Substitutions in a nanobody designed against YbeY

The target is endoribonuclease YbeY from a Chloroflexota bacterium: MTPVVVQISRWGPAALASGVDLERLRRTLQTGARLTEVRQDALTVLTLTSDDHVREYNRRYRGIDEPTDVLAFASQERPKDQRFQAPPGTEHWLGDIVISLQRARAQARAAGHPVEEELRMLAVHGFLHLLGYDHANDADERRMTALTQRILEAG

The starting nanobody, numbered sequentially like the target: QVQLQESGGGTVQPGGSLKLSCSAAPEITGFHVVMGWFRQAPGQEREFVAGILVRLDFTYYADSVKGRFTISRDNAMNAVYLQMNSVKAEDTAVYYCAADVYGTWDPETLEYDYWGQGTQVTVSS

Predicted structure:
């Protein structure tokens, strides 16, 4: 069984990502892909970056309900670009998950848990958005929350 | 495969401006294209200056140049520029263009796939 390809990109100062277990984040998203039965040849990229980049991107492309701590951009939301080629063996590009490390750290401090736990929660949240899950109402929010907990507990 | 060529180097007075260019032949394509500028002063190790993640149009700058330097690229993504404003003596270095076309990575890493030959910038008082 070929696992879903998860690539992690850091876009900011190395100190910003200090103490972050990138392999744990990768495994968490791979677990999410298994539990949601995503195709085995799918690809997603998680980019860990700054508030400035998330804020600028959110402003430029203004999603009405996109959270400021994590952004998810499904592959069909991008203009076609013939120069974009997925790596060999990946036939299904899911999209991008972009997380502000500064906001994740602040939220982790406020919640009283390690930043790694906050990042795993945000990454899974963004991942489920790529798959079309929604939290526009209380029932949808409960569904996403329950699924998120299952993914975090399994991975 | 891809060859990077820098131009625009030269001598500039402190507080002045200079624009560096880097052209790629053939055109750079790839899944996760990053382009960047690095510099190396005499007796020092090569250090990161600025980078751009093409797919998301994110830019990132070393603290020492933030607010003074701007990285940009053309529409065809076969050239990248470094606008250097308010230059200081410590900006004197050989400036290198670099590109990476695949992988997960940190813009400050020296593990780019392609490197240019470098262009000299000298800030003289």
């Amino acid at each position: 069984m070929t696992p879903v390809v998860v690539q992690i990109s850091r876009w900011g100062p190395a100190a910003l990502a200090s103490g972050v277990d990138l392999e744990r984040l990768r495994r968490t998203l791979q677990t999410g892909a298994r539990l949601t039965e995503v195709r085995q040849d799918a690809l997603t990229v998680l980019t860990l970056t700054s508030d400035d980049h998330v804020r600028e991107y959110n402003r430029r492309y203004r999603g009405i309900d996109e959270p400021t701590d994590v952004l998810a951009f499904a592959s069909q939301e991008r203009p076609k670009d013939q120069r974009f080629q997925a790596p060999p063996g990946t036939e299904h590009w899911l999209g991008d998950i972009v997380i502000s490390l500064q906001r994740a750290r602040a939220q982790a401090r406020a919640a009283g848990h390690p930043v790694e736990e906050e990042l795993r929660m945000l990454a899974v949240h963004g991942f489920l958005h790529l798959l079309g899950y929604d939290h526009a109402n209380d029932a949808d929010e409960r569904r996403m929350t329950a699924l998120t907990q299952r993914i975090l507990e399994a991975g | 495969q891809v060859q990077l060529q820098e131009s625009g180097g030269g001598t500039v007075q402190p507080g002045g401006s200079l624009k560096l260019s880097c052209s790629a032949a053939p055109e750079i394509t790839g899944f996760h294209v990053v382009m960047g500028w690095f510099r190396q002063a005499p007796g020092q190790e090569r250090e990161f200056v600025a980078g751009i993640l093409v797919r998301l149009d994110f830019t990132y700058y070393a603290d020492s140049v933030k607010g003074r330097f701007t990285i940009s690229r053309d529409n065809a993504m076969n050239a990248v520029y470094l606008q250097m404003n308010s230059v200081k003596a410590e900006d004197t270095a050989v400036y290198y263009c670099a590109a990476d076309v695949y992988g997960t990575w940190d813009p400050e890493t020296l593990e780019y796939d392609y490197w240019g030959q470098g262009t000299q910038v000298t800030v003289s008082s």

All structures and binding outcomes here are computed, and none has been checked by experiment.

True or false: Gly30Asn with Phe58Val makes the starting nanobody, our template, a weaker binder? True, it is predicted to be far weaker. In CDR1, Gly30 only grazes the target's Phe84, but in CDR2, Phe58 lies against the target's Trp11, Thr49, His53, Tyr57 and Val98. Valine probably cannot fill that space, though the variant has no reliable placement to inspect.

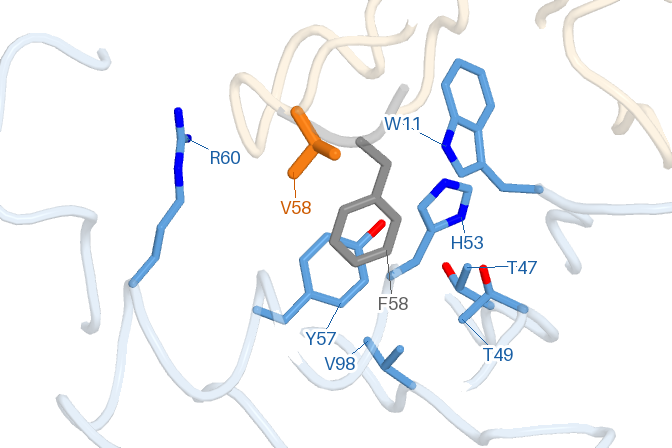
Phe58Val by target Trp11, His53 and Tyr57, with the old side chain gray, the new orange and target residues blue. In every panel, a dashed line is a polar contact in that particular model; a bond that most other predictions lack is treated as absent in the text.

A colleague thinks Val54Trp with Tyr102Gln binds more poorly than the template; do you agree? No, predicted binding is stronger, and this becomes the template. Neither original residue holds a steady contact. Trp54 in CDR2 now brushes the target's Phe84, while Gln102 in CDR3 stays clear. The binder's Arg55 gains a hydrogen bond to target Thr47 and contact with Asp96, so the benefit may be indirect.

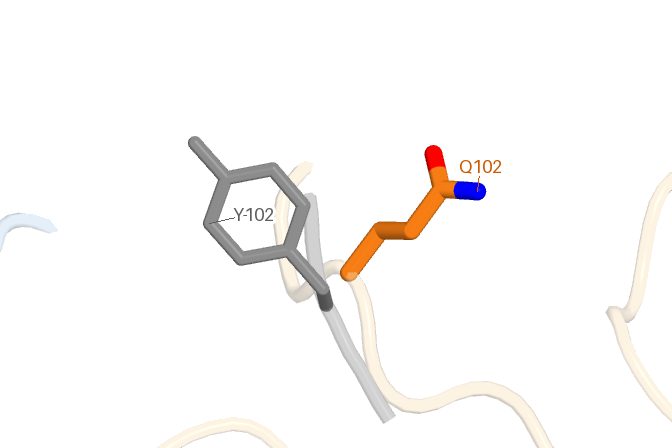
Tyr102Gln, the old binder overlaid on the new pose, with no target residue near enough to draw.

Would His32Asn with Tyr60Leu disrupt binding? No, modelled binding is about the same, and the template stays. Asparagine keeps histidine's hydrogen bond to target Gln7 but gives up its close fit against Gln7 and Ser9. Leucine, like tyrosine, offers a nonpolar surface to target Trp11. The salt bridge from binder Asp57 to target Arg60 disappears without evident net cost.

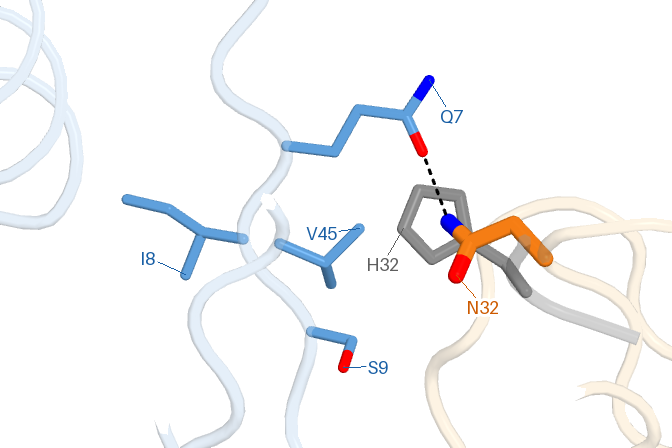
His32Asn near target Gln7, Ser9 and Val45.

Tell me, does combining Arg55Phe, Tyr60Leu and Thr104Pro compromise binding? It doesn't; predicted binding strengthens, and all three enter the template. Arg55 forms a salt bridge with target Asp96, yet also lies among the nonpolar Val45, Phe84 and Trp93. Phenylalanine trades its polar bonds for a ring nestled among target Phe73, Arg78, Phe84, Trp93 and Asp96, which plausibly suits so aromatic a patch. Leu60 reaches target Trp11 and Gly12, while position 104 remains marginal. The binder also repositions, so no single substitution earns the credit.

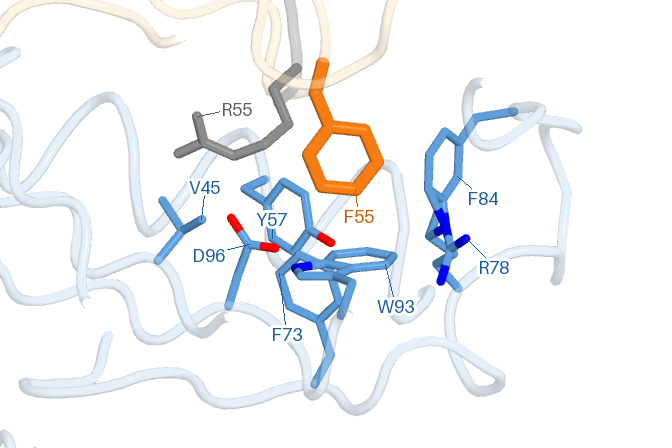
Arg55Phe among target Phe73, Arg78, Phe84, Trp93 and Asp96.

What do Phe55Ile, Phe58Gln and Asp106Trp do to the strength of the complex? They weaken it greatly in the prediction, leaving no dependable binding arrangement. Both CDR2 rings are removed from their largely aromatic surroundings, and CDR3 loses the charge that pairs Asp106 with target Arg10. Any of these losses could be responsible.

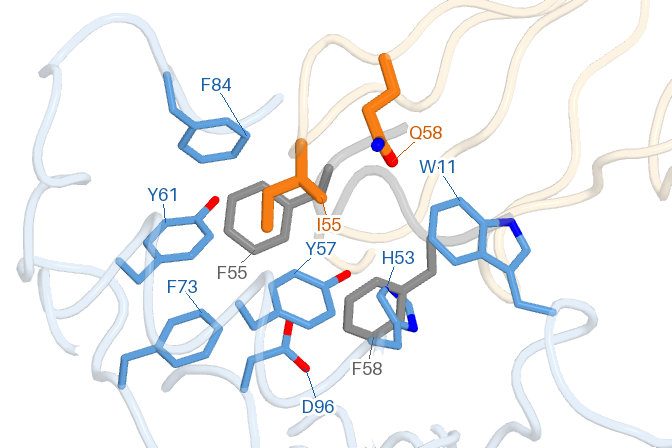
Phe55Ile and Phe58Gln near target Trp11, Tyr57, Phe73 and Phe84.

True or false: Gly30Leu with Leu60Gly weakens binding? True, the computed loss is large. Gly30 skims target Pro87, and leucine finds no lasting partner there. Glycine at 60 has no side chain to cover target Trp11 and Gly12. The binder moves, and its Phe58 loses target Thr47 and Val98, suggesting that Leu60 may help seat the loop.

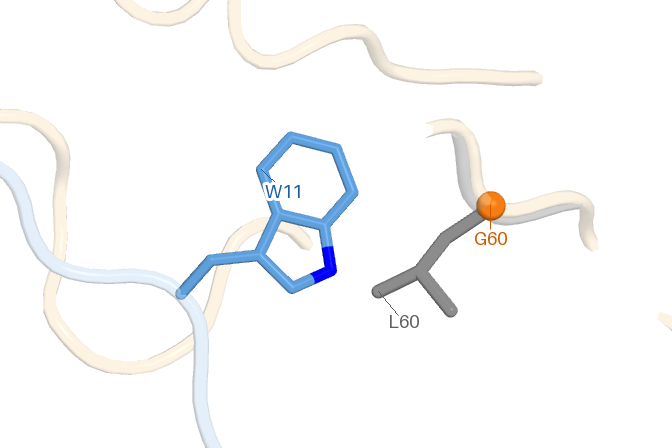
Leu60Gly beside target Trp11, the old binder overlaid on the new pose.

Is my colleague right that Phe31Leu with His32Asn binds more poorly? No, it is predicted to bind more strongly, and both join the template. Phe31 rests against target Phe84, Ala86, Pro87, Thr90 and Trp93. The smaller leucine keeps Ala86 and Trp93, adds Leu43, and makes a backbone hydrogen bond to Arg78. Asn32 keeps histidine's contact with target Val45 but not Trp93. Elsewhere, binder Trp105 gains target Val20, while binder Phe55 retains only Arg78 and Phe84. Leucine may fit this nonpolar spot better, but it is not tested alone.

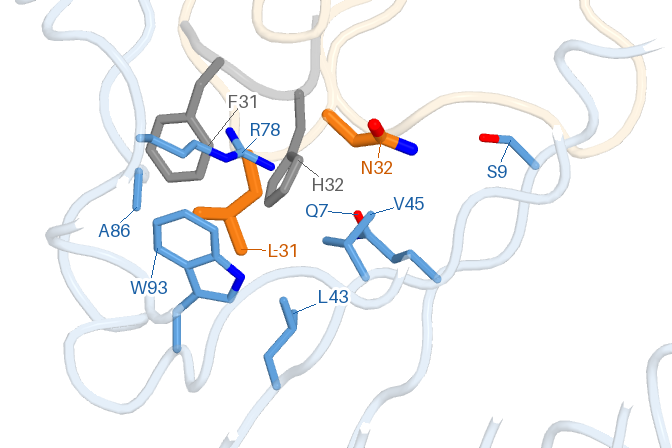
Phe31Leu and His32Asn near target Leu43, Val45, Arg78 and Trp93, the old binder overlaid on the new pose.

Would Pro26Asp with Phe58Glu disrupt binding? Yes, severely in the model, which settles on no trustworthy complex. Pro26 in CDR1 has no regular target partner. Phe58, however, fills the site around target Trp11, Tyr57 and Val98, where partly burying a carboxylate would probably be costly.

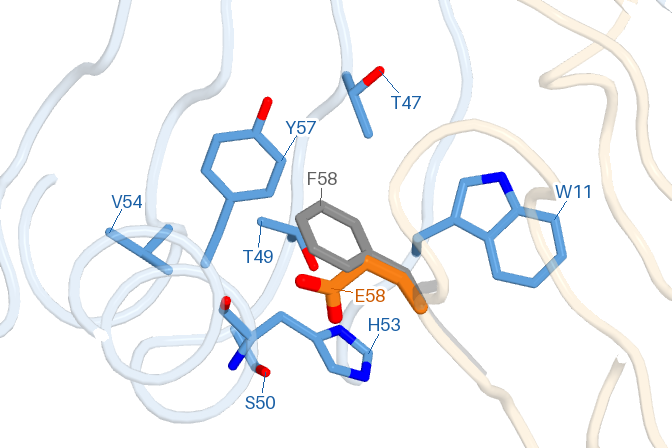
Phe58Glu near target Trp11, His53 and Tyr57, the variant overlaid on the earlier design's pose.

Can you tell me whether Phe58Leu with Leu60Ala compromises binding? Yes, predicted binding falls sharply. Leucine at 58 keeps target Trp11 and Tyr57 but loses Thr47, Thr49, His53 and Val98, and Ala60 scarcely reaches Trp11. The binder shifts and sheds CDR1 contacts. Both replacements are nonpolar, so size and shape seem to matter too.

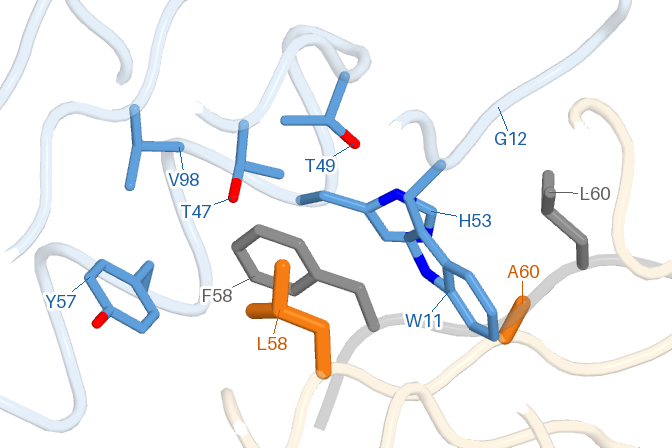
Phe58Leu and Leu60Ala near target Trp11, Gly12, His53 and Tyr57.

What do Leu31Ile, Gly51Tyr and Phe55Tyr do to the complex? They make it far weaker in the prediction, with no credible placement. Isoleucine branches closer to the backbone than the leucine beside target Trp93, and tyrosine at 55 adds a hydroxyl near target Phe84. Gly51 in CDR2 just skirts target Trp11, where a large ring may lack room. The culprit remains uncertain.

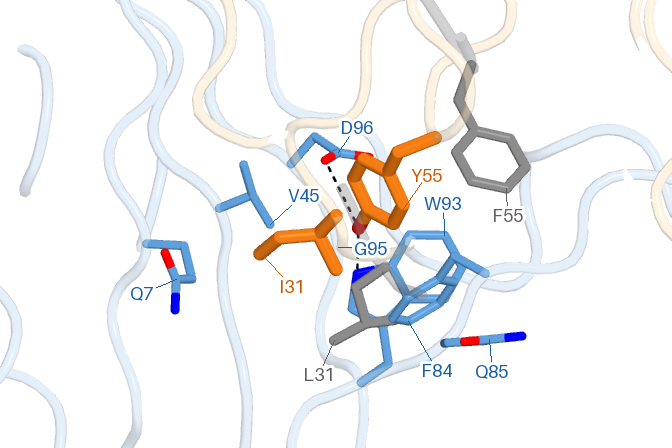
Leu31Ile and Phe55Tyr near target Val45, Phe84, Trp93 and Asp96.

True or false: Gly51Glu, Leu56Ile and Thr59Ile together make a weaker binder? True, much weaker by prediction, and its position is unresolved. In the template, Leu56 leans on target Thr47 and Tyr57, and Thr59 makes a backbone hydrogen bond to target His53. Isoleucine could in principle preserve both roles. Crowding at position 51 would fit this step and the previous one, but remains an inference.

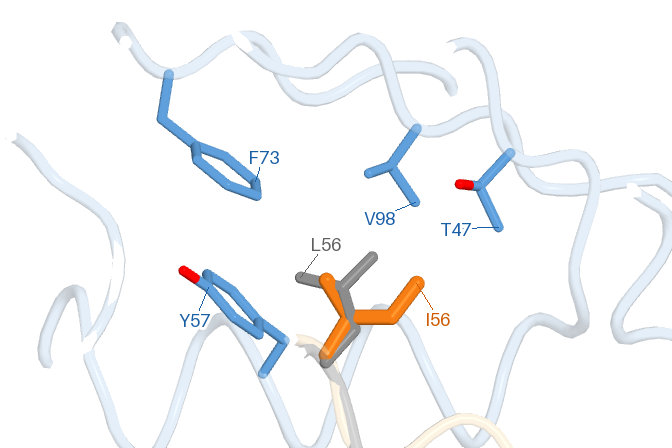
Leu56Ile near target Thr47, Tyr57, Phe73 and Val98, the variant overlaid on the earlier design's pose.

My colleague expects Ile28Val with Leu53Glu to bind more poorly; what is your opinion? The prediction agrees, by a wide margin, and yields no convincing complex. Valine shortens the CDR1 side chain touching target Phe84. Glutamate puts a charge where the binder's Leu53 covers target Trp11, whose ring probably prefers a nonpolar neighbor.

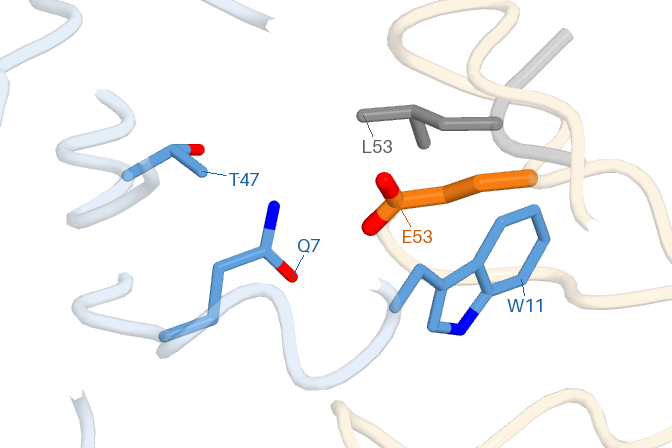
Leu53Glu near target Gln7, Trp11 and Thr47.

Would Leu53Lys with Phe55Leu disrupt binding? Yes, the expected drop is large. Lysine still touches target Trp11 and adds Thr47, but forms no salt bridge to offset its charge. Leu55 keeps target Phe84 and exchanges Arg78 for Pro87. CDR1 also loses its backbone hydrogen bonds, from Gly30 to target Gln85 and from Leu31 to target Arg78.

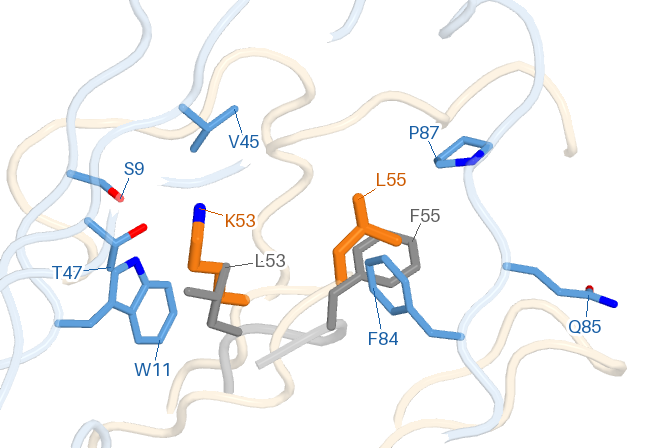
Phe55Leu and Leu53Lys near target Trp11, Thr47, Phe84 and Pro87.

Tell me, is binding compromised by Gly30Asn with Phe55Leu? Yes, heavily, according to the model. Asn30 loses glycine's backbone bond to target Gln85 and merely brushes Pro87. Leu55 leaves target Arg78 and Phe84 for Trp93. Glycine permits backbone angles that other residues disfavor, and phenylalanine offers a flat face that leucine lacks; either could matter.

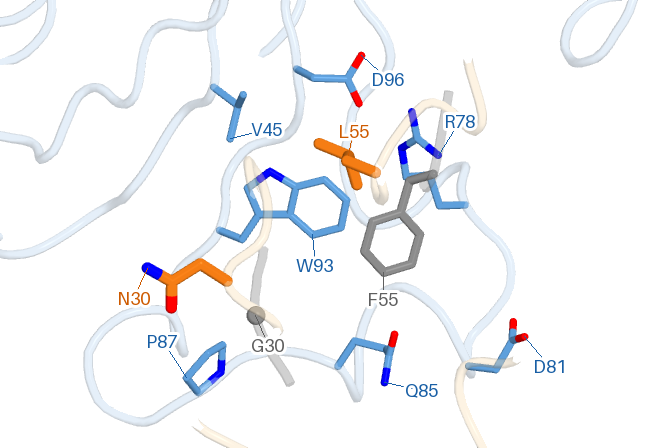
Phe55Leu and Gly30Asn near target Arg78, Gln85, Pro87 and Trp93.

What do Leu31Gln and Leu56His do to the strength of the complex? They greatly reduce it in the prediction. Polar Gln31 holds none of leucine's contacts with target Leu43, Ala86 and Trp93. His56 leaves target Thr47 and Tyr57, hydrogen bonding to Tyr61 and Asp96 as the binder moves. These new bonds apparently cannot repay the lost nonpolar contact.

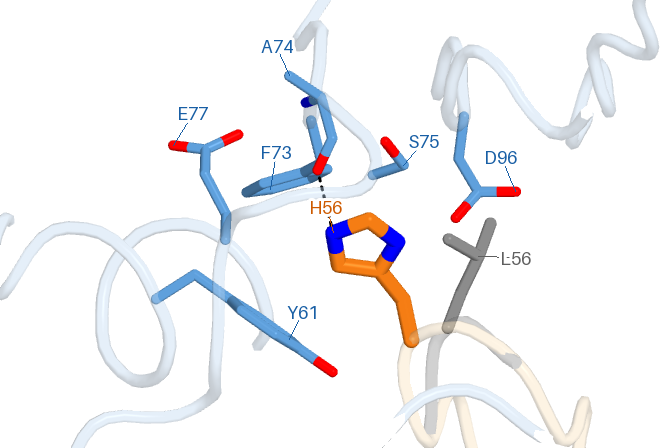
Leu56His near target Tyr61, Phe73 and Asp96, the old binder overlaid on the new pose.

True or false: Thr29Asp with Gly30Trp weakens binding? True, predicted binding is far poorer. Thr29 lightly touches target Gln85 and Pro87, and Asp29 takes over the backbone bond to Gln85 from position 30. Bulky Trp30 makes little contact, while binder Ile28 loses target Phe84 and Leu31 loses Arg78 and Ala86. A side chain at 30 may push this loop out of register.

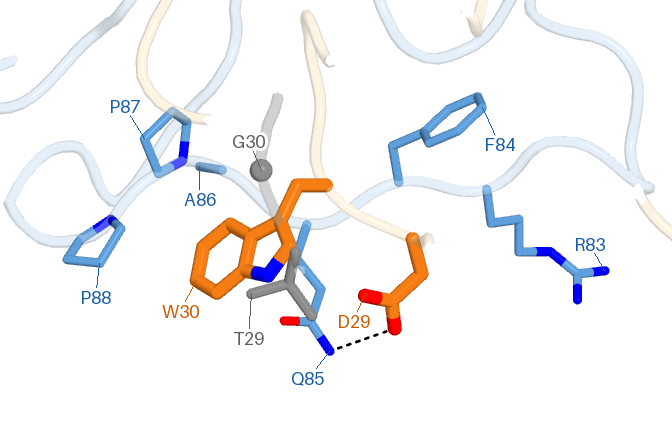
Thr29Asp and Gly30Trp along target Arg83 to Pro88, the old binder overlaid on the new pose.

Would you side with a colleague who says Leu31Val with Leu60Tyr binds more poorly? You would have the prediction with you: binding is much weaker. Val31 touches target Gln7 instead of leucine's partners Leu43, Arg78, Ala86 and Trp93. Tyr60 keeps target Trp11 but not Gly12. Since earlier templates tolerate tyrosine there, valine's short reach is the likelier cause.

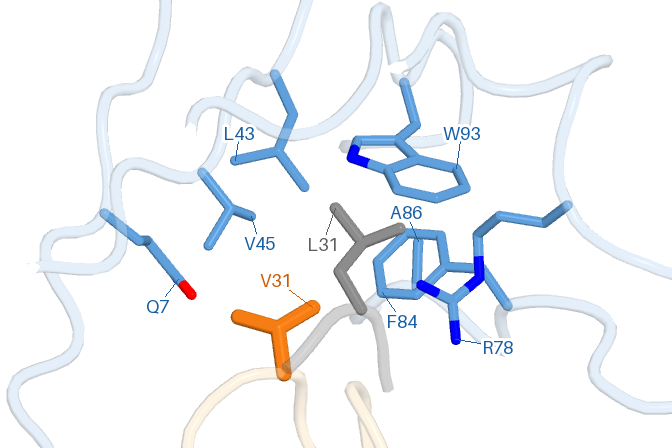
Leu31Val near target Gln7, Leu43, Ala86 and Trp93.

The best design overall carries Phe31Leu, His32Asn, Val54Trp, Arg55Phe, Tyr60Leu, Tyr102Gln and Thr104Pro. It is predicted to bind far better than the start, with a confidently modelled interface: QVQLQESGGGTVQPGGSLKLSCSAAPEITGLNVVMGWFRQAPGQEREFVAGILWFLDFTLYADSVKGRFTISRDNAMNAVYLQMNSVKAEDTAVYYCAADVQGPWDPETLEYDYWGQGTQVTVSS

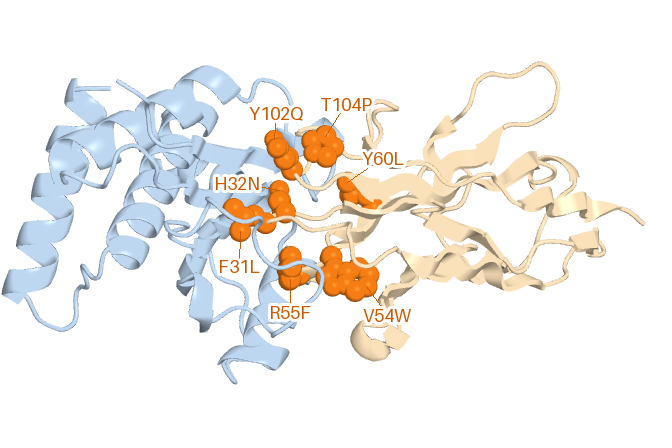
The final complex, target pale blue and binder pale orange, with side chains changed from the start as orange spheres.

So what does this target want? Around its Trp11 and Tyr57, the predictions favor phenylalanine at binder position 58, leucines at 53, 56 and 60, and glycine at 51. Around its Phe84 and Trp93, they favor Ile28, Leu31, Trp54 and Phe55, with Gly30 bonding through its backbone to target Gln85. In CDR3, Trp105 lies against target Ile8, Val20, Leu22 and Leu48, although it is never varied. Acidic residues complete the modelled interface: binder Asp106 and Glu108 pair with target Arg10, and binder Asp57 with target Arg60.

The predictions disfavor replacing Phe58 or Phe55, adding side chains at 30 or 51, placing charge at 53, shrinking Leu60, and using polar or beta-branched residues at 31. Because every step combines substitutions, each of these preferences is an inference from changes made together.